Designing an antibody Fv against an antibiotic biosynthesis monooxygenase

The target is an antibiotic biosynthesis monooxygenase from Pseudomonadota, possibly a single domain of it: MEIRQLLALGTTMLAMASAPAFAQDSREPYVRVAEIEIDPGQLESYKAAVNEQIEAAVRLEPGVLALYAVADKENPARILVFEMYADVEAYRAHLETDHFKKYKFTTQDMVKSLKLRDAVPIRLGAKPR

The starting binder is this antibody Fv: VH: QVQLQESGPGLVKPSETLSLTCTVSGFFTDSQTWHWVRQAPGKGLEWLGVIDYEGFALYNTPFTSRLTISVDTSKNQFSLKLSSVTAADTAVYYCARRTFDSTYHWGQGTLVTVSS VL: EIVLTQSPDFQSVTPKEKVTITCRASQSVFGRLHWYQQKPDQSPKLLIKHATTLESGIPSRFSGSGSGTDFTLTINSLEAEDAATYYCQQTGPVPRTFGQGTKLEIK

The site is mostly helical. One patch includes target E44, S45 and A48, with G41 and Q42 in the adjoining loop, and the other runs from target L95 to M110. Residues are numbered sequentially along each chain, not by an antibody scheme. All structures and outcomes here are computed, so every verdict on affinity is a prediction rather than a measurement.

At the start, heavy-chain T33, V50, D52 and L58 and light-chain V94 gather around target F105, whose backbone is hydrogen-bonded by light-chain R96. Heavy-chain D52 also pairs with target K104. Target D109 meets heavy-chain R98 and S102 and light-chain R32, while light-chain F30 lies against the helix around target S45. Each candidate is made from the best design so far, called the template, and compared with it.

Is binding impaired by heavy-chain V50->I/light-chain R32->Y? Yes, it is predicted to be severely impaired. In the template, heavy-chain V50 rests against target F105, while light-chain R32 forms a salt bridge with target D109, hydrogen-bonds to Q42 and touches M110. The candidate cannot be placed reliably on the target, so its contacts are unknown. Tyrosine cannot replace the positive charge, and isoleucine may crowd target F105, but either mutation could be responsible. Neither is kept.

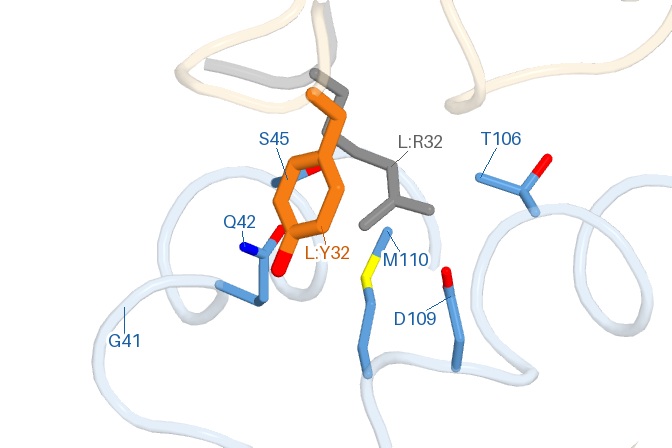
Light-chain R32->Y is laid onto the template's pose near target Q42, D109 and M110, with the old side chain gray, the new one orange and target residues blue. In every panel, a dashed line is a polar contact in that particular model; some don't hold up in repeat predictions, and the text doesn't count them.

What happens to affinity when light-chain R32->T/V94->E is introduced? Predicted affinity falls sharply, and the template stays. Again no dependable pose emerges. Threonine is short and neutral, a poor substitute for an arginine that reaches target Q42 and D109. Glutamate puts a charge where valine made nonpolar contact with target K102 and F105. Both candidates so far remove light-chain R32, which suggests that it matters, though neither tests it alone.

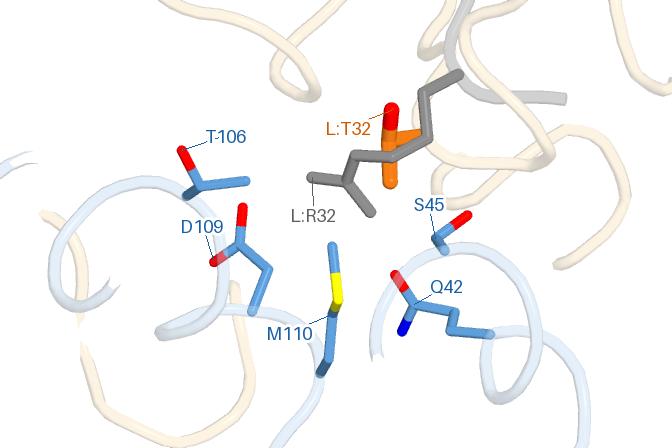
Light-chain R32->T is shown with target Q42, S45, T106, D109 and M110.

Is heavy-chain D52->N tolerated without loss of affinity? No, much of the computed affinity is lost. This CDR-H2 aspartate forms a salt bridge with target K104 and lies against F105, whereas the asparagine candidate has no trustworthy pose. The two side chains are nearly the same size, so the missing negative charge is the likely cause. The template keeps its aspartate.

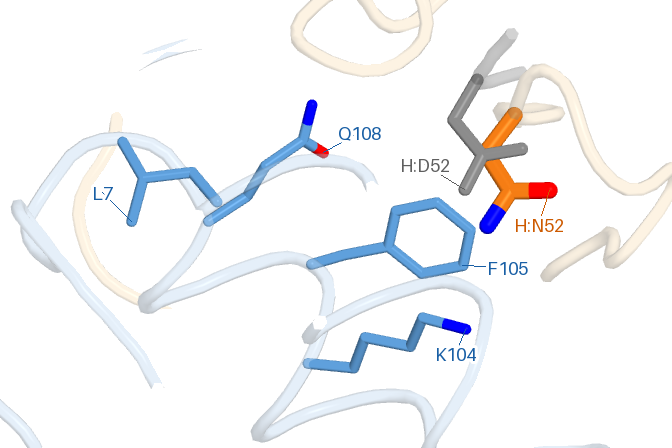
Heavy-chain D52->N is shown with target K104, F105 and Q108.

Would you expect light-chain G31->N to loosen the binder's hold? No, it tightens the modelled hold. Glycine at this CDR-L1 position has no lasting contact with the target. Asparagine hydrogen-bonds to the backbone of target G41 and to Q42, so its amide seems well matched to the polar groups of that loop. Elsewhere, light-chain R32 gains contact with target S45, and heavy-chain L58 with target K102. This candidate becomes the template.

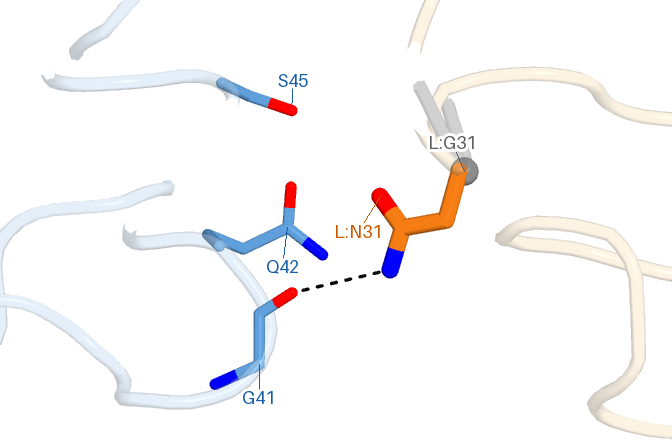
Light-chain G31->N is shown with target G41, Q42 and S45.

Does the heavy-chain D52->N variant of this new template hold on more tightly? Seemingly not; its predicted grip loosens greatly. As before, a neutral amide replaces the charge that pairs with target K104, and no reliable pose results. The added light-chain hydrogen bonds apparently cannot make up for that salt bridge, and the mutation is dropped.

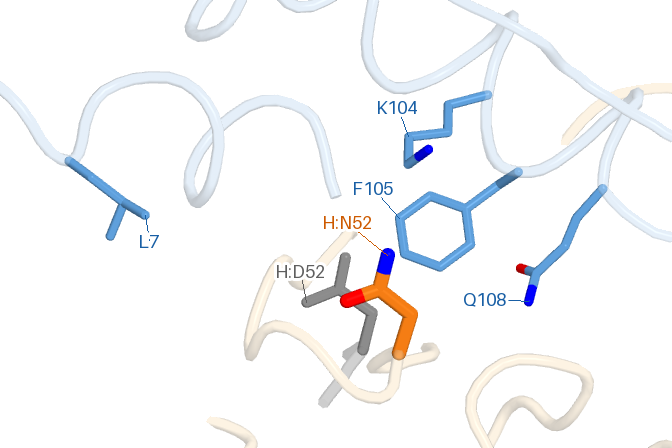
Heavy-chain D52->N appears beside target L7, K104, F105 and Q108.

Is binding impaired by heavy-chain R98->S? No, predicted binding is roughly preserved. The CDR-H3 arginine touches target D109 and forms a salt bridge with it, while serine makes no stable contact. The bond from light-chain N31 to target G41 disappears, as do the recently gained contacts with target S45 and K102, but the backbone of light-chain V94 gains a hydrogen bond to target T106. This salt bridge may be dispensable because target D109 has other partners. With no clear gain, the template is unchanged.

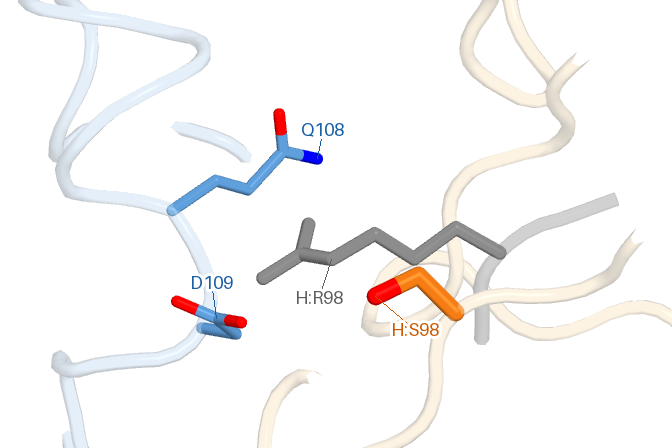
Heavy-chain R98->S is shown with target Q108 and D109.

What happens to affinity with light-chain F30->N/N31->T? It falls steeply in the prediction. The phenylalanine ring covers target E44, S45 and A48, whereas asparagine offers only a hydrogen bond to S45. Threonine loses the bonds that light-chain N31 made to target G41 and Q42. Neighbouring light-chain R32 also slips off target S45 and M110, although heavy-chain F56 gains contact with target K104. CDR-L1 seems to lose much of its footing, but the blame cannot be divided between the mutations. Both are discarded.

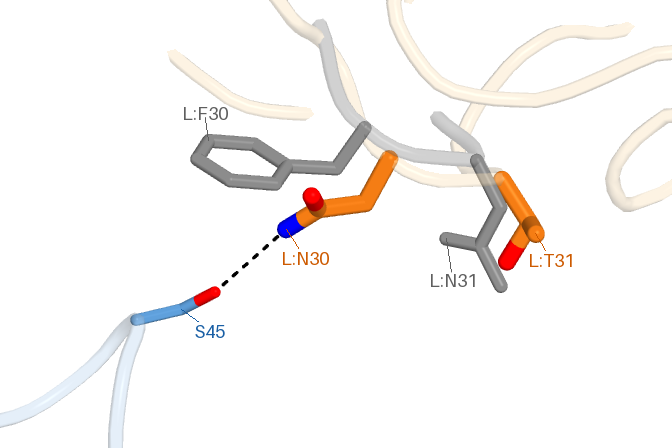
Light-chain F30->N/N31->T is shown near target S45, with the old binder laid onto the new pose.

Is heavy-chain S102->N tolerated without loss of affinity? No, the predicted loss is large, and serine stays. Its hydroxyl in CDR-H3 hydrogen-bonds to target D109, which asparagine only grazes. New bonds from the binder's backbone reach target K101 and T106, while light-chain contacts with target G41 and S45 are lost. Those same losses accompany heavy-chain R98->S with little effect, so the likelier explanation is that the longer amide cannot reproduce the serine's bond.

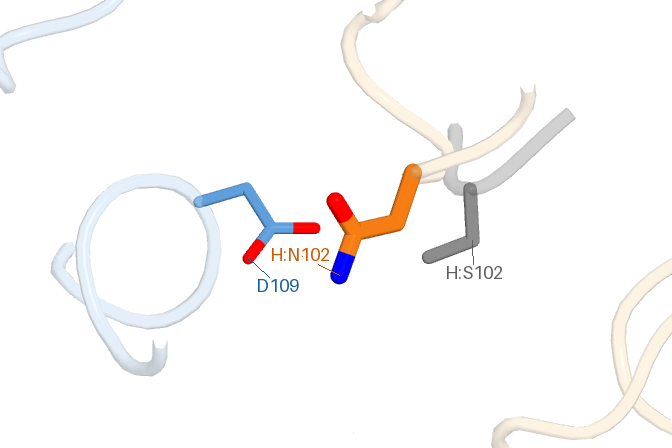
Heavy-chain S102->N is shown with target D109.

Would you expect light-chain V94->H to loosen the hold? Yes, the modelled hold loosens. In the current template this CDR-L3 valine leans on target K102. Histidine meets target F105 instead, and the binder adopts a different pose. A rigid, polar ring may be hard to fit here without shifting the rest of the interface. The template remains as it is.

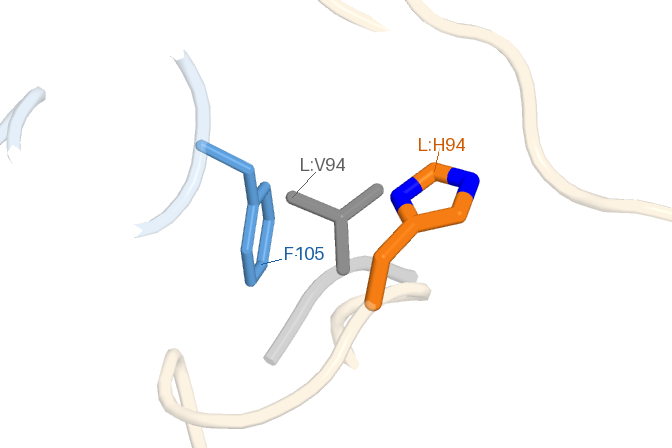
Light-chain V94->H is shown beside target F105, with the old binder laid onto the new pose.

Does the heavy-chain E54->M variant hold on more tightly? Seemingly not; its computed grip is far looser, and it is set aside. The CDR-H2 glutamate has no persistent target contact, and methionine merely brushes target T11. The contacts do not explain this result.

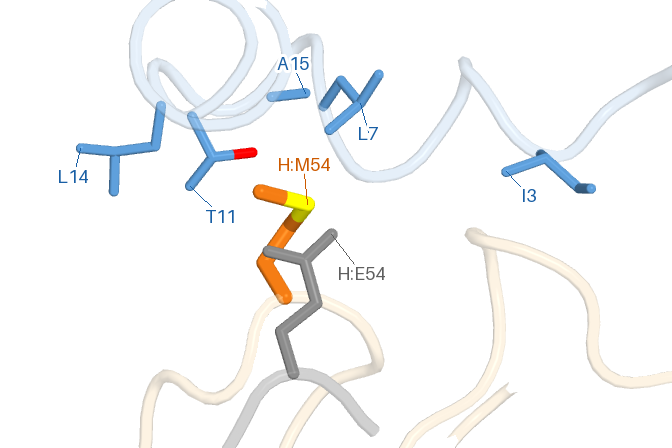
Heavy-chain E54->M is shown with target L7, T11 and L14.

Is binding impaired by heavy-chain V50->Y/light-chain N31->Y? Yes, heavily so in the prediction. In the template, the valine sits against target F105 and the asparagine bonds to target G41 and Q42. The candidate yields no convincing pose. Each position may lack room for a bulky tyrosine, although this pair cannot show which matters more. Neither mutation is carried forward.

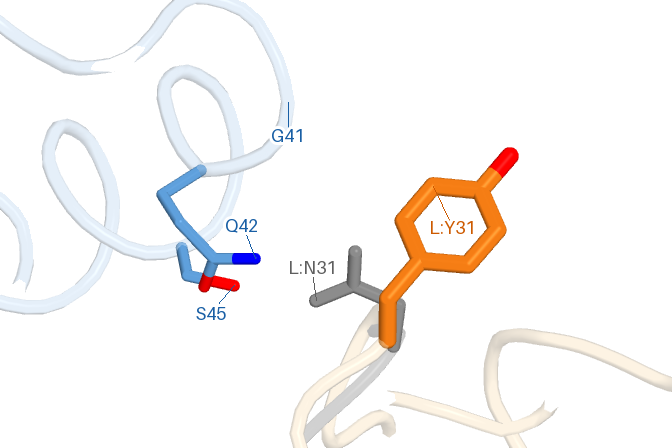
Light-chain N31->Y is laid onto the template's pose near target G41, Q42 and S45.

What happens to affinity when light-chain N31->M/H50->D is introduced? Computed affinity drops a long way, so the template stands. Methionine lacks the amide that bonds to target G41 and Q42, and it finds no steady partner. At light-chain position 50, in CDR-L2, histidine and aspartate both only skim target Q42. The lost hydrogen bonds are the visible explanation, but the added negative charge could also contribute.

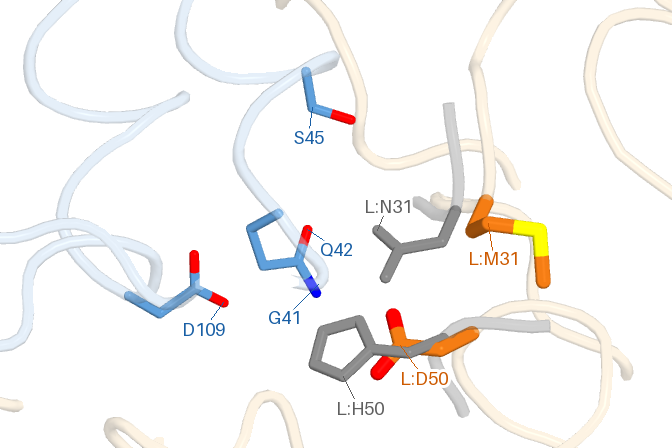
Light-chain N31->M/H50->D is shown with target G41, Q42, S45 and D109.

Is light-chain V94->M tolerated without loss of affinity? Yes, and predicted affinity even improves. Where valine touches only target K102, methionine lies against both K102 and F105. Its flexible, nonpolar side chain plausibly suits the hydrocarbon stem of the lysine as well as the aromatic ring. Histidine also reaches target F105, but gives up K102 and changes the pose. The methionine candidate becomes the template.

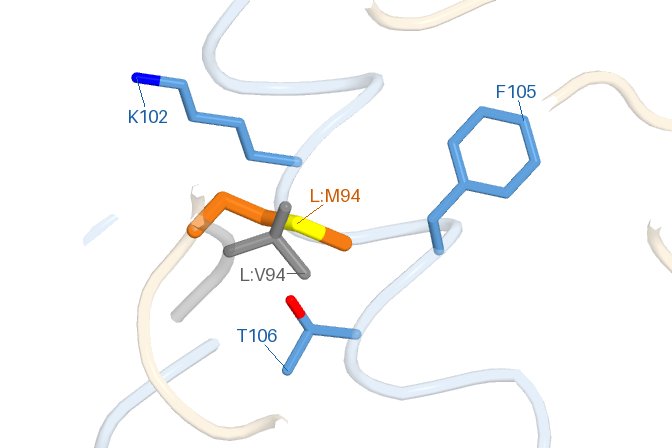
Light-chain V94->M is shown with target K102, F105 and T106.

Would you expect heavy-chain F56->M/A57->S to loosen the hold? No, it is predicted to tighten it. In CDR-H2, phenylalanine rests on target E96, whereas methionine settles among target F100, K101, K104 and F105. Heavy-chain residue 57 hydrogen-bonds to target K101 through its own backbone, whether it is alanine or serine. Heavy-chain F100 also gains contact with target D109. The methionine's broader packing is a plausible reason for the gain, but neither mutation is tested alone. Both enter the template.

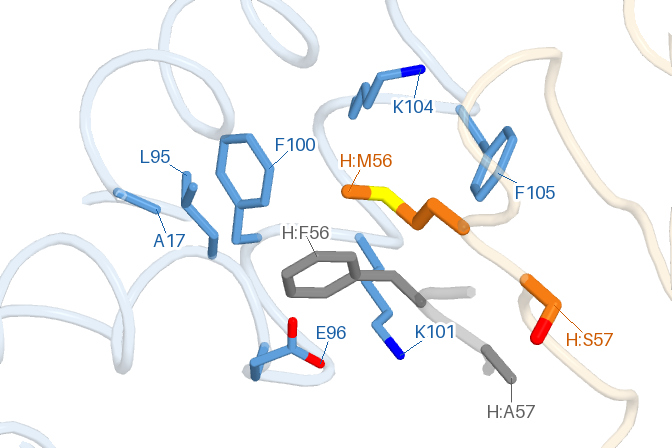
Heavy-chain F56->M/A57->S is shown with target E96, F100, K101, K104 and F105.

Does the heavy-chain E54->D variant hold on more tightly? Seemingly not; its modelled grip stays similar. Glutamate has no regular partner, and aspartate only just reaches target R4. Set beside the methionine result, this hints that a negative or at least polar side chain is useful here even without a firm contact. The template keeps glutamate.

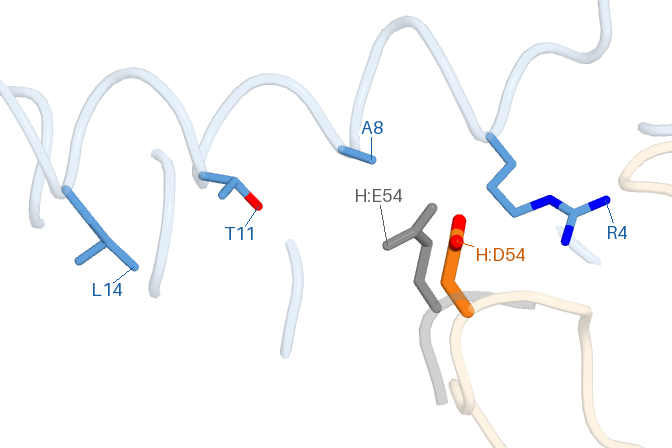
Heavy-chain E54->D is shown with target R4, A8, T11 and L14.

Is binding impaired by heavy-chain D30->S? No, it is predicted to be about the same. Neither side chain at this CDR-H1 position engages the target steadily, which fits the small effect. Packing against target D109 passes from heavy-chain F100 to heavy-chain R98. The mutation is not adopted.

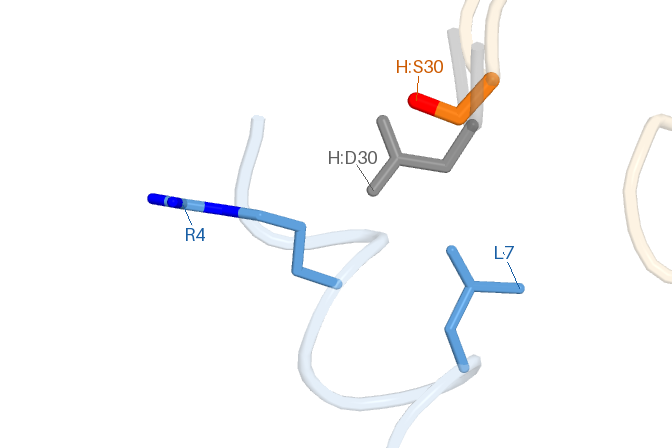
Heavy-chain D30->S is shown with target R4 and L7.

What happens to affinity with heavy-chain D30->S/F100->S? Predicted affinity holds roughly steady. Heavy-chain position 30 again makes no lasting contact. In CDR-H3, phenylalanine lies against target Q108 and D109, while serine hardly reaches D109, and heavy-chain M56 loses its contact with target F100. The binder's ring may contribute little because its partners are polar. The template is retained.

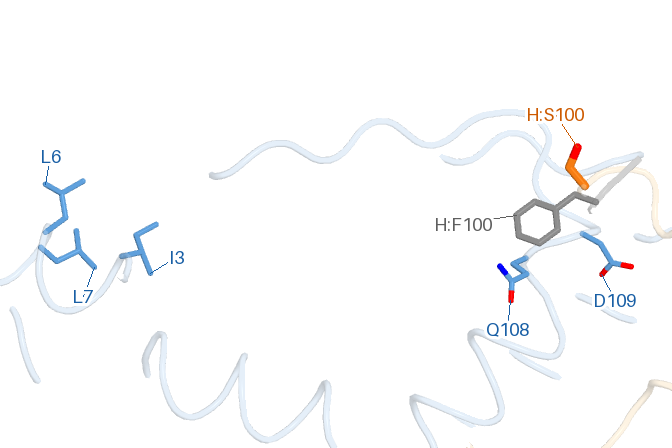
Heavy-chain F100->S is shown with target Q108 and D109, along with I3, L6 and L7.

The best design overall carries heavy-chain F56->M/A57->S and light-chain G31->N/V94->M. Its interface is modelled with confidence, and its predicted binding is far better than that of the start: VH: QVQLQESGPGLVKPSETLSLTCTVSGFFTDSQTWHWVRQAPGKGLEWLGVIDYEGMSLYNTPFTSRLTISVDTSKNQFSLKLSSVTAADTAVYYCARRTFDSTYHWGQGTLVTVSS VL: EIVLTQSPDFQSVTPKEKVTITCRASQSVFNRLHWYQQKPDQSPKLLIKHATTLESGIPSRFSGSGSGTDFTLTINSLEAEDAATYYCQQTGPMPRTFGQGTKLEIK

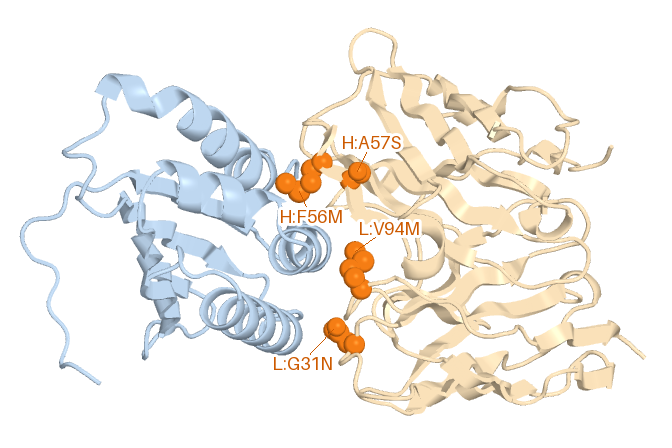
The whole final complex is shown with the target pale blue, the binder pale orange and the side chains that differ from the start as orange spheres.

The predictions favor a binder that surrounds target F105 and the neighbouring lysine stems with mostly nonpolar side chains. Heavy-chain T33, V50 and L58 provide the base, extended by methionine at light-chain 94 and by the heavy-chain M56 and S57 pair. Around that core, they favor aspartate at heavy-chain 52 for target K104, a small hydroxyl at heavy-chain 102 for target D109, and asparagine at light-chain 31 for the target's G41 and Q42 loop. An aromatic ring at light-chain 30 and arginine at light-chain 32 also look worth keeping, though that evidence comes from paired mutations.

They disfavor neutralizing heavy-chain D52, lengthening heavy-chain S102 to an amide, putting histidine at light-chain 94, and replacing the acid at heavy-chain 54 with methionine. Larger residues at heavy-chain 50 are suspect, but untested alone. Heavy-chain 30, 98 and 100 accept serine with little predicted change, so they appear to offer the most freedom.